Engineer: The target is RelE, the toxin of a bacterial addiction module. Its sequence is: MKYEIITTNAFKKGLKTAKKRGKDLQKLTGIVETLAQDKQLSAKHKDHALTGNYANTRECHIEPDWLLIYERIEDQLVLILLNTGSHSDLF

The binder is a nanobody, starting from: EVQLVESGGGLVQPGRSLTLSCAASGFTVENAYLGWYRQAPGKQRELVAAIDFIGTYYADSVKGRFTISRDNAKNSIYLQMNSLRPEDTALYYCARSRKRMQEPEVDVWGQGTQVTVSS

Where does it sit?

Analyst: Against a target strand around Ile5 and the helical stretches carrying Phe11 and Glu33. Numbering is sequential along each chain, with no antibody scheme. All structures and outcomes here are model predictions, with nothing measured in an assay.

Engineer: What does T28F/I54L do to the nanobody?

Analyst: Binder Thr28, in CDR1, hydrogen-bonds to target Glu4. Ile54, in CDR2, rests against target Leu15 and Leu25, and its backbone bonds to Lys19. The pair is computed to be unfavorable. No reliable pose emerges, so either a lost bond or altered shape could be responsible.

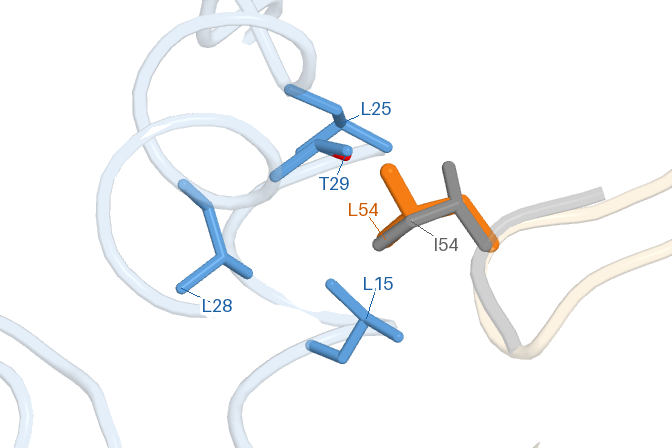
I54L near target Leu15, Leu25, Leu28 and Thr29, with the old side chain gray, the new one orange and target residues blue. Throughout, dashed lines are the polar contacts of just the one model drawn; some don't hold up in repeat predictions, and the text doesn't count them.

Engineer: And R100L, in CDR3?

Analyst: Arg100 lies against target Gln26, with a backbone hydrogen bond to Glu33. The predicted effect is negative. The pose is uncertain, but leucine may suit this polar patch poorly.

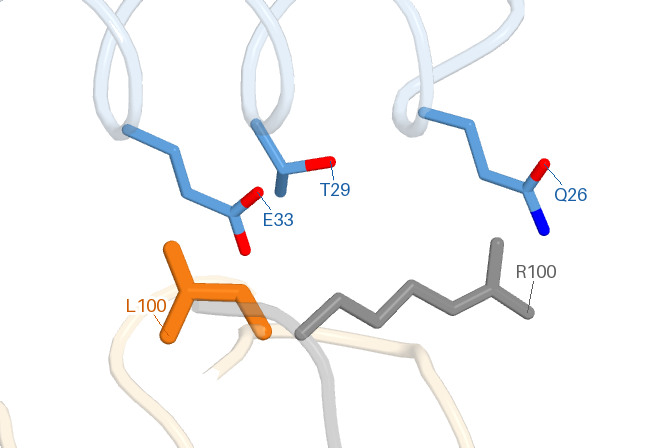
R100L beside target Gln26, Thr29 and Glu33.

Engineer: What about F53L/S97D?

Analyst: Phe53, in CDR2, sits among target Ile5, Phe11, Val32 and Leu81, while Ser97, in CDR3, grazes Met1. This variant is computed to be unfavorable and cannot be placed reliably. Leucine may underfill the hydrophobic pocket, though the added charge could also matter.

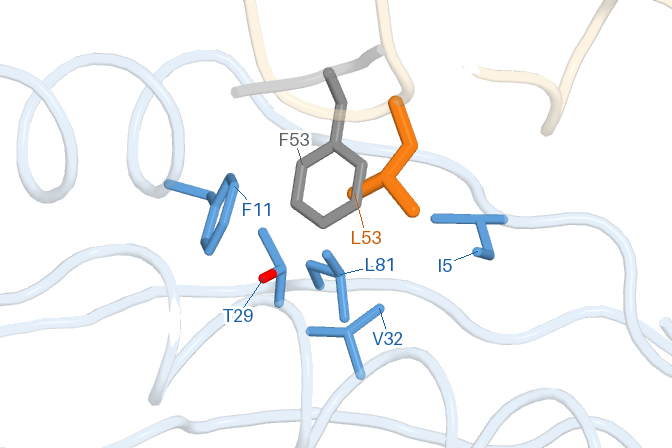
F53L among target Ile5, Phe11, Val32 and Leu81.

Engineer: How does N31I fare?

Analyst: Asn31, in CDR1, touches target Ile5 and hydrogen-bonds to its backbone. Isoleucine has a negative predicted effect. Its contacts are unresolved, but its side chain cannot make that bond, a likely cost.

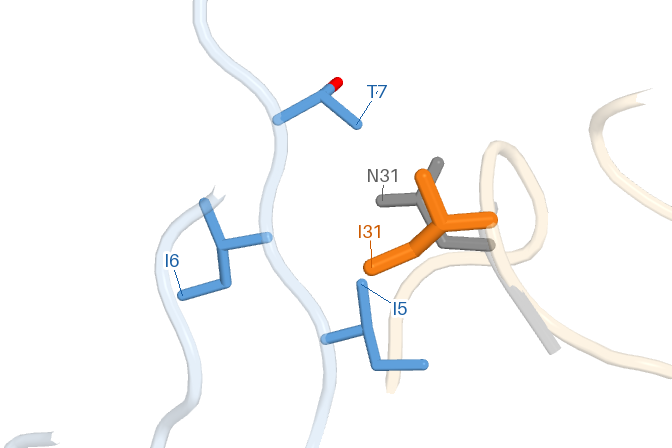
N31I beside target Ile5, Ile6 and Thr7.

Engineer: And Y33T/R100N?

Analyst: Tyr33, in CDR1, covers target Met1, Ile5 and Glu33, and Arg100 meets target Gln26 and Glu33. Together the substitutions are computed to be unfavorable, with no dependable pose. Losing the broad ring may hurt, but neither change is isolated.

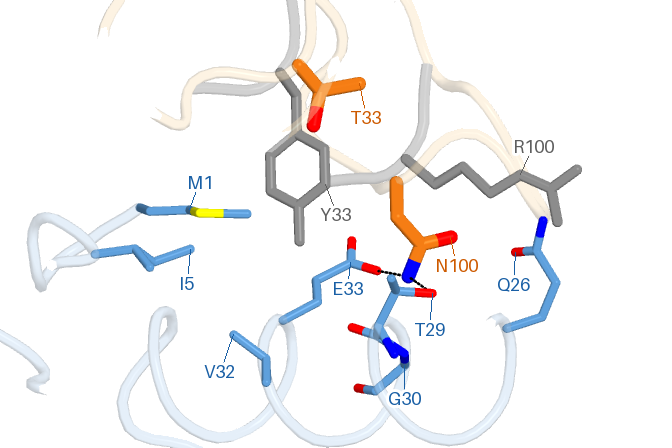
Y33T/R100N near target Met1, Ile5, Gln26 and Glu33.

Engineer: What of two valines, N31V/I54V?

Analyst: Asn31 bonds to the target strand, and Ile54 contacts target Leu15 and Leu25. The predicted effect is negative and the placement unclear. Valine plausibly sacrifices a hydrogen bond at one position and hydrophobic reach at the other.

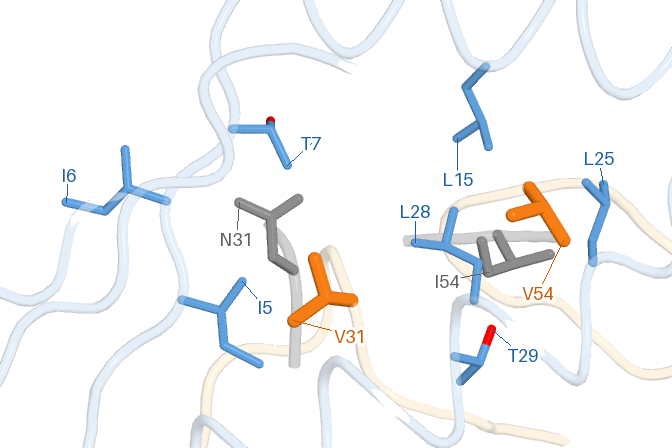
N31V/I54V near target Ile5, Thr7, Leu15 and Leu25.

Engineer: What does S97L do?

Analyst: Ser97 only brushes target Met1. Leucine is computed to be unfavorable, leaving no trustworthy pose. So faint a contact does not explain the result.

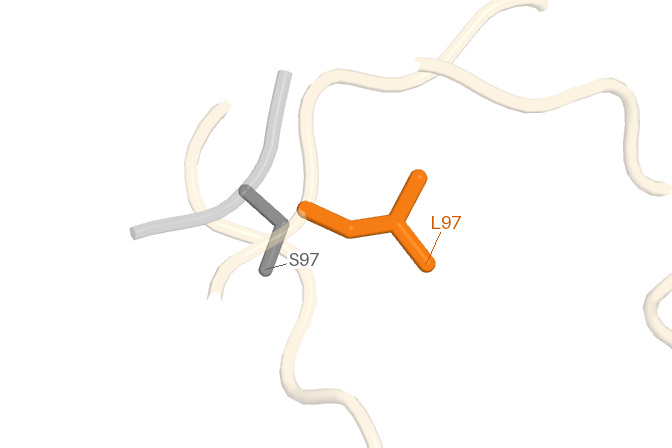
S97L, with no target residue close enough to draw.

Engineer: And F53W/R98L?

Analyst: Phe53 occupies the hydrophobic pocket, and Arg98, in CDR3, skims target Met1 and Gln37. The predicted effect is about neutral, so the baseline stays. Trp53 keeps the pocket contacts and adds target Leu15, Leu28 and Thr29. Binder Leu98 rests on Met1, and Arg100 gains target Thr29. More contact evidently need not mean better predicted binding.

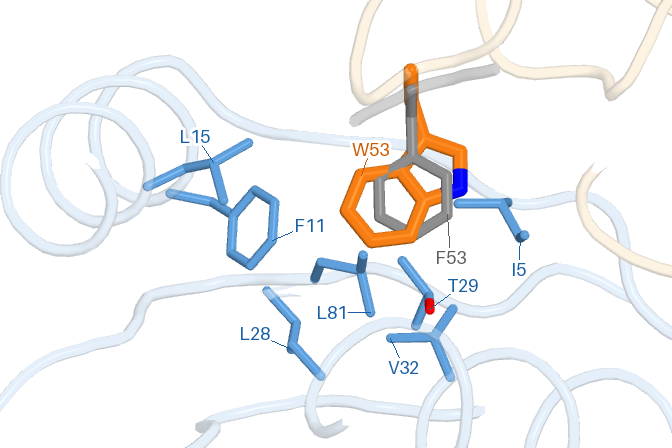
F53W among target Ile5, Phe11, Leu15, Leu28 and Val32.

Engineer: How about N31T/R100L?

Analyst: Asn31 bonds to target Ile5, and Arg100 to target Glu33. The combination is computed to be unfavorable, its geometry unsettled. R100L already does poorly alone, so threonine's share is unknown.

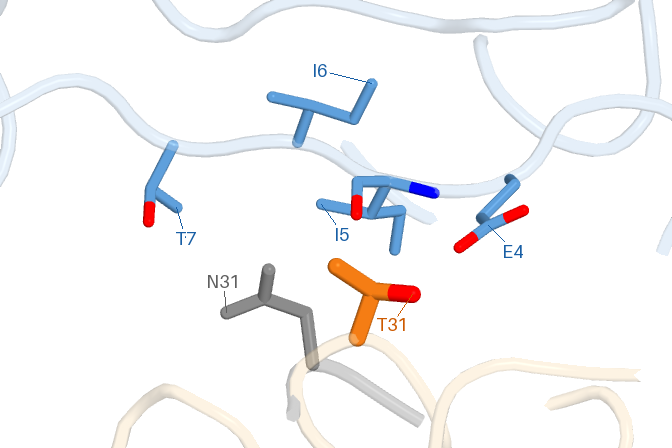
N31T, laid onto the earlier pose, beside target Glu4 through Thr7.

Engineer: And two aromatics, N31Y/R98F?

Analyst: Asn31 holds the target backbone, while Arg98 lightly touches target Met1 and Gln37. Here the predicted effect is negative. No clear pose results, but a ring may fit badly where a small amide meets the strand.

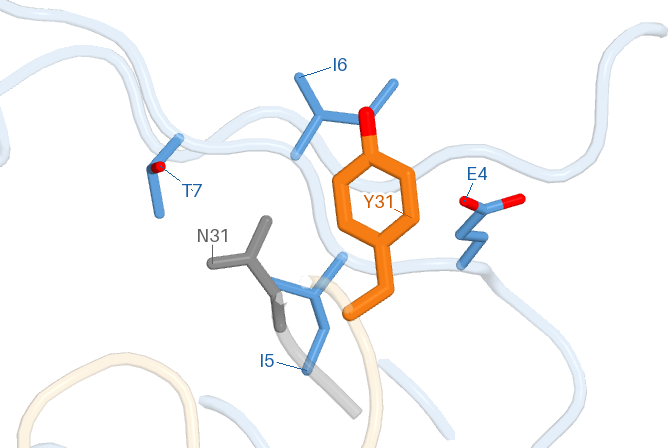
N31Y, laid onto the earlier pose, beside target Glu4 through Thr7.

Engineer: What about F53Y?

Analyst: Phe53 contacts target Ile5, Phe11, Val32 and Leu81. The substitution is computed to be favorable and enters the baseline. Tyr53 keeps the first three contacts and trades Leu81 for Thr7. Its hydroxyl may suit the pocket's polar rim, although no new hydrogen bond is assigned to it.

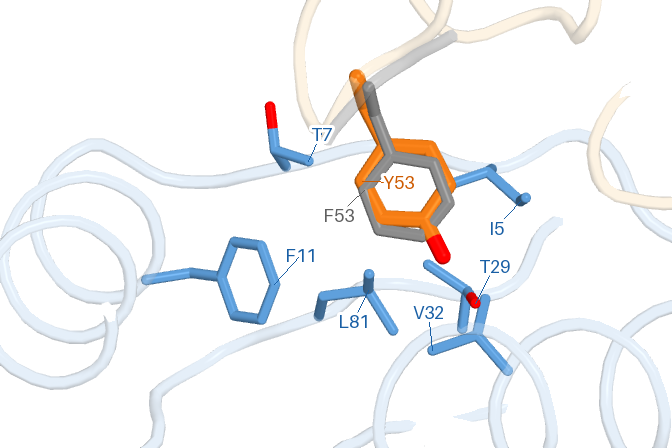
F53Y among target Ile5, Thr7, Phe11, Val32 and Leu81.

Engineer: On that baseline, what does R98M/R100Y do?

Analyst: Arg98 grazes target Met1, Glu33 and Gln37, and the Arg100 backbone bonds to Glu33. The predicted effect is strongly negative, without a credible pose. These less polar side chains may be mismatched to the surface around Glu33.

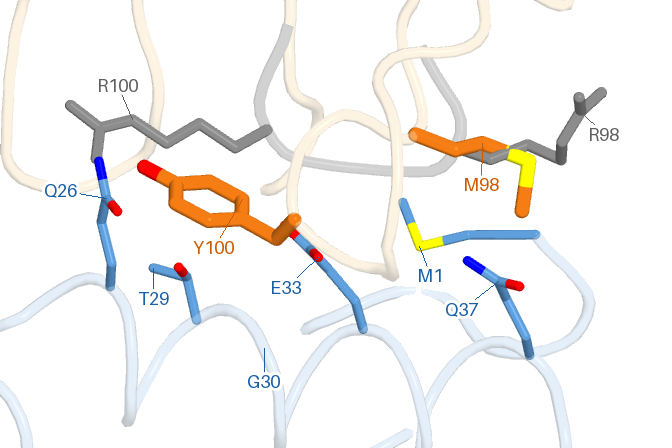
R98M/R100Y, laid onto the earlier pose, near target Met1, Thr29, Glu33 and Gln37.

Engineer: And N31F/K99H?

Analyst: Asn31 now bonds to target Thr7 as well as Ile5, and Lys99, in CDR3, lies against target Glu33. This pair is computed to be highly unfavorable. Its contacts are uncertain. Losing the amide's bonds, or a positive charge beside glutamate, could explain it.

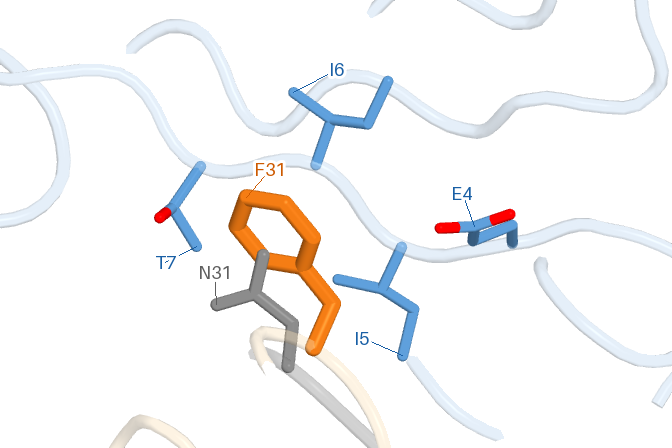
N31F, laid onto the earlier pose, beside target Glu4 through Thr7.

Engineer: How does R98N/R100N fare?

Analyst: Arg98 has only glancing contacts, and Arg100 its backbone bond to target Glu33. The predicted effect is positive, and both substitutions carry forward. Asn98 touches target Met1 and hydrogen-bonds to its backbone, while Asn100 keeps the Glu33 bond and adds one to target Thr29. Binder Tyr33 loses target Ile5 but bonds to Glu33, binder Tyr53 reaches Thr29, and binder Gln102 bonds to target Gln26. The richer polar network probably helps, though neither substitution can take sole credit.

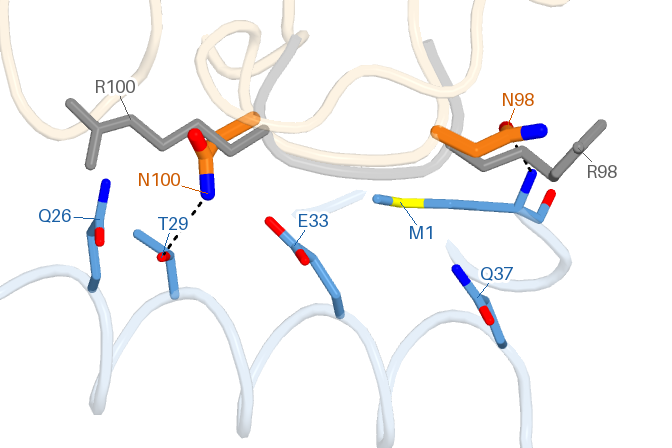
R98N/R100N near target Met1, Gln26, Thr29 and Glu33.

Engineer: What of Y33F/N98E?

Analyst: Tyr33 touches target Met1 and bonds to Glu33, and Asn98 bonds to the Met1 backbone. The variant is computed to be very unfavorable, with no settled pose. Removing the hydroxyl may cost a bond, and the new glutamate may repel Glu33.

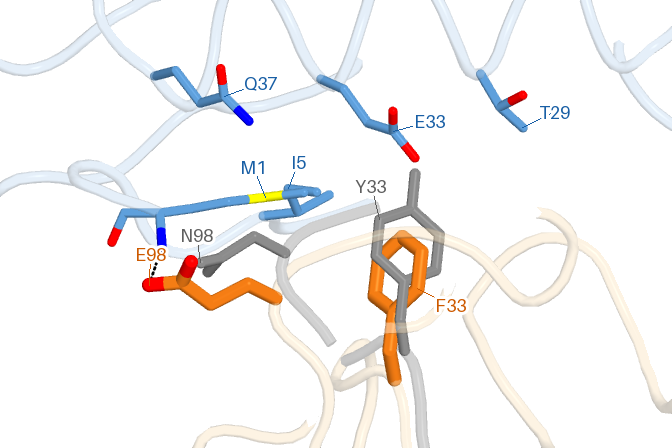
Y33F/N98E near target Met1, Ile5, Glu33 and Gln37.

Engineer: And N31L/Y53W?

Analyst: Asn31 bonds to target Ile5 and Thr7, and Tyr53 touches both, plus target Phe11 and Thr29. A large negative effect is predicted, and the pose is unreliable. Tryptophan is tolerated in an earlier pairing, so suspicion falls on Leu31, although that comparison is against phenylalanine.

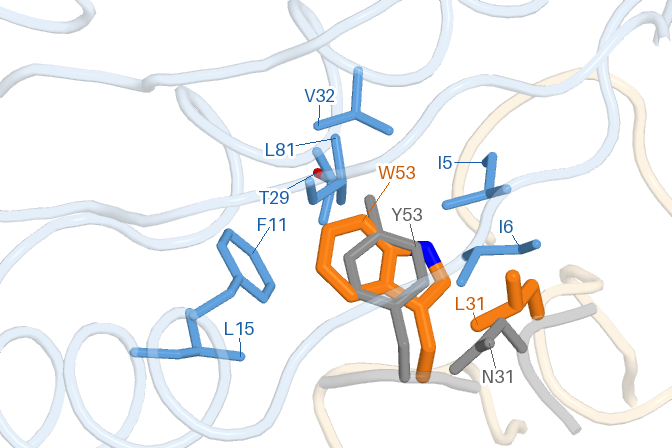
N31L/Y53W near target Ile5, Phe11, Leu15 and Val32.

Engineer: What does N100Y do?

Analyst: Asn100 hydrogen-bonds to target Thr29 and, through its backbone, Glu33. Tyrosine is computed to be strongly unfavorable. Its placement is doubtful, but a bulky ring may crowd the helix.

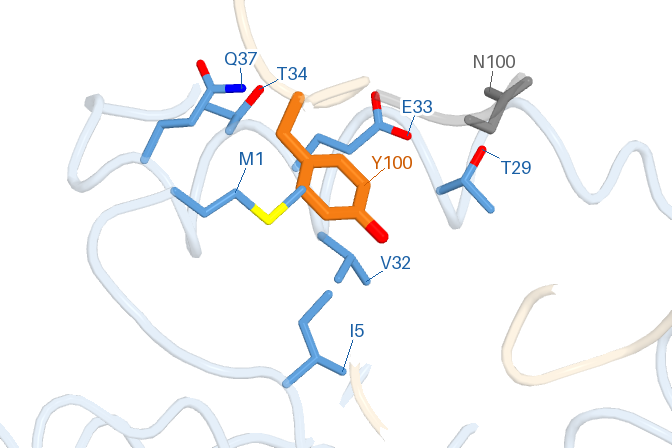
N100Y, laid onto the earlier pose, near target Thr29, Val32 and Glu33.

Engineer: And N100R/P104D?

Analyst: Asn100 has those same two bonds, while Pro104, in CDR3, has no stable target contact. The predicted effect is positive, making this the baseline. Arg100 lies against target Thr29 and retains the Glu33 backbone bond, while binder Gln102 loses its bond to Gln26. Asp104 makes no lasting contact either. The contacts do not explain the gain, which might come from the loop's conformation.

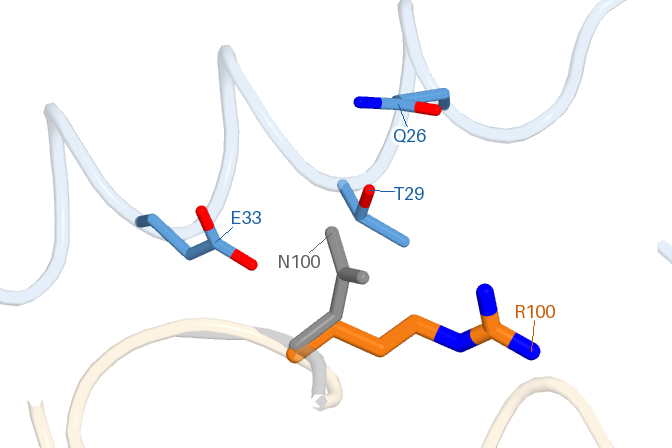
N100R beside target Gln26, Thr29 and Glu33.

Engineer: How about N98F?

Analyst: Asn98 touches target Met1 and bonds to its backbone. Phenylalanine is computed to be highly unfavorable. It still touches Met1, but the bond disappears. Binder Tyr33 loses Met1, and Tyr53 trades target Thr7 for Val32. The amide's bond probably provides an anchor that hydrophobic contact cannot replace.

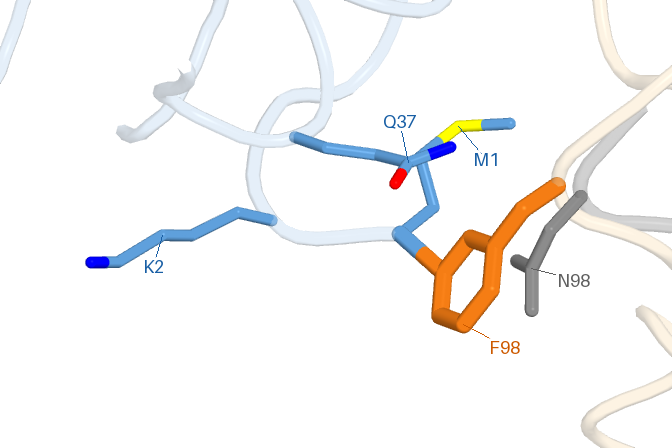
N98F beside target Met1, Lys2 and Gln37.

Engineer: Which design is best overall?

Analyst: The one carrying F53Y/R98N/P104D, with position 100 back at arginine. It is computed to be far more favorable than the start, and its interface is predicted with confidence. Its sequence is: EVQLVESGGGLVQPGRSLTLSCAASGFTVENAYLGWYRQAPGKQRELVAAIDYIGTYYADSVKGRFTISRDNAKNSIYLQMNSLRPEDTALYYCARSNKRMQEDEVDVWGQGTQVTVSS

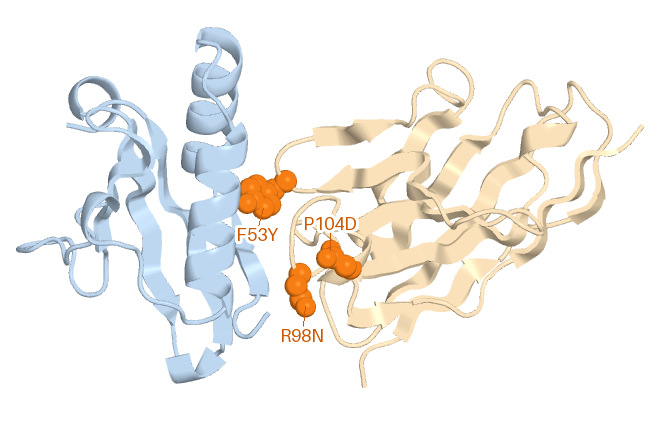
The whole final complex, with the target pale blue, the binder pale orange and side chains that differ from the start as orange spheres.

Engineer: So what does this target want from a binder?

Analyst: The predictions favor a hydrophobic center bordered by well-placed hydrogen bonds. In the center, binder position 53 prefers an aromatic ring, tyrosine best among those tried, against target Ile5 and Phe11, while Ile54 covers target Leu15 and Leu25. Small amides at binder positions 31 and 98 bond to the target backbone at Ile5 and Met1. Binder Tyr33, Lys99 and a polar residue at 100, arginine or asparagine, gather around target Glu33. Binder Thr28 bonds to target Glu4, and binder Glu30 forms a salt bridge with target Lys12, though neither contribution is isolated.

The predictions argue against replacing Asn31, placing leucine or tyrosine at 100, leucine at 97, or phenylalanine at 98. Changes at 33, 54 and 99 also look risky, but appear only in pairs. Above all, they disfavor trading a hydrogen bond to the target backbone for hydrophobic bulk.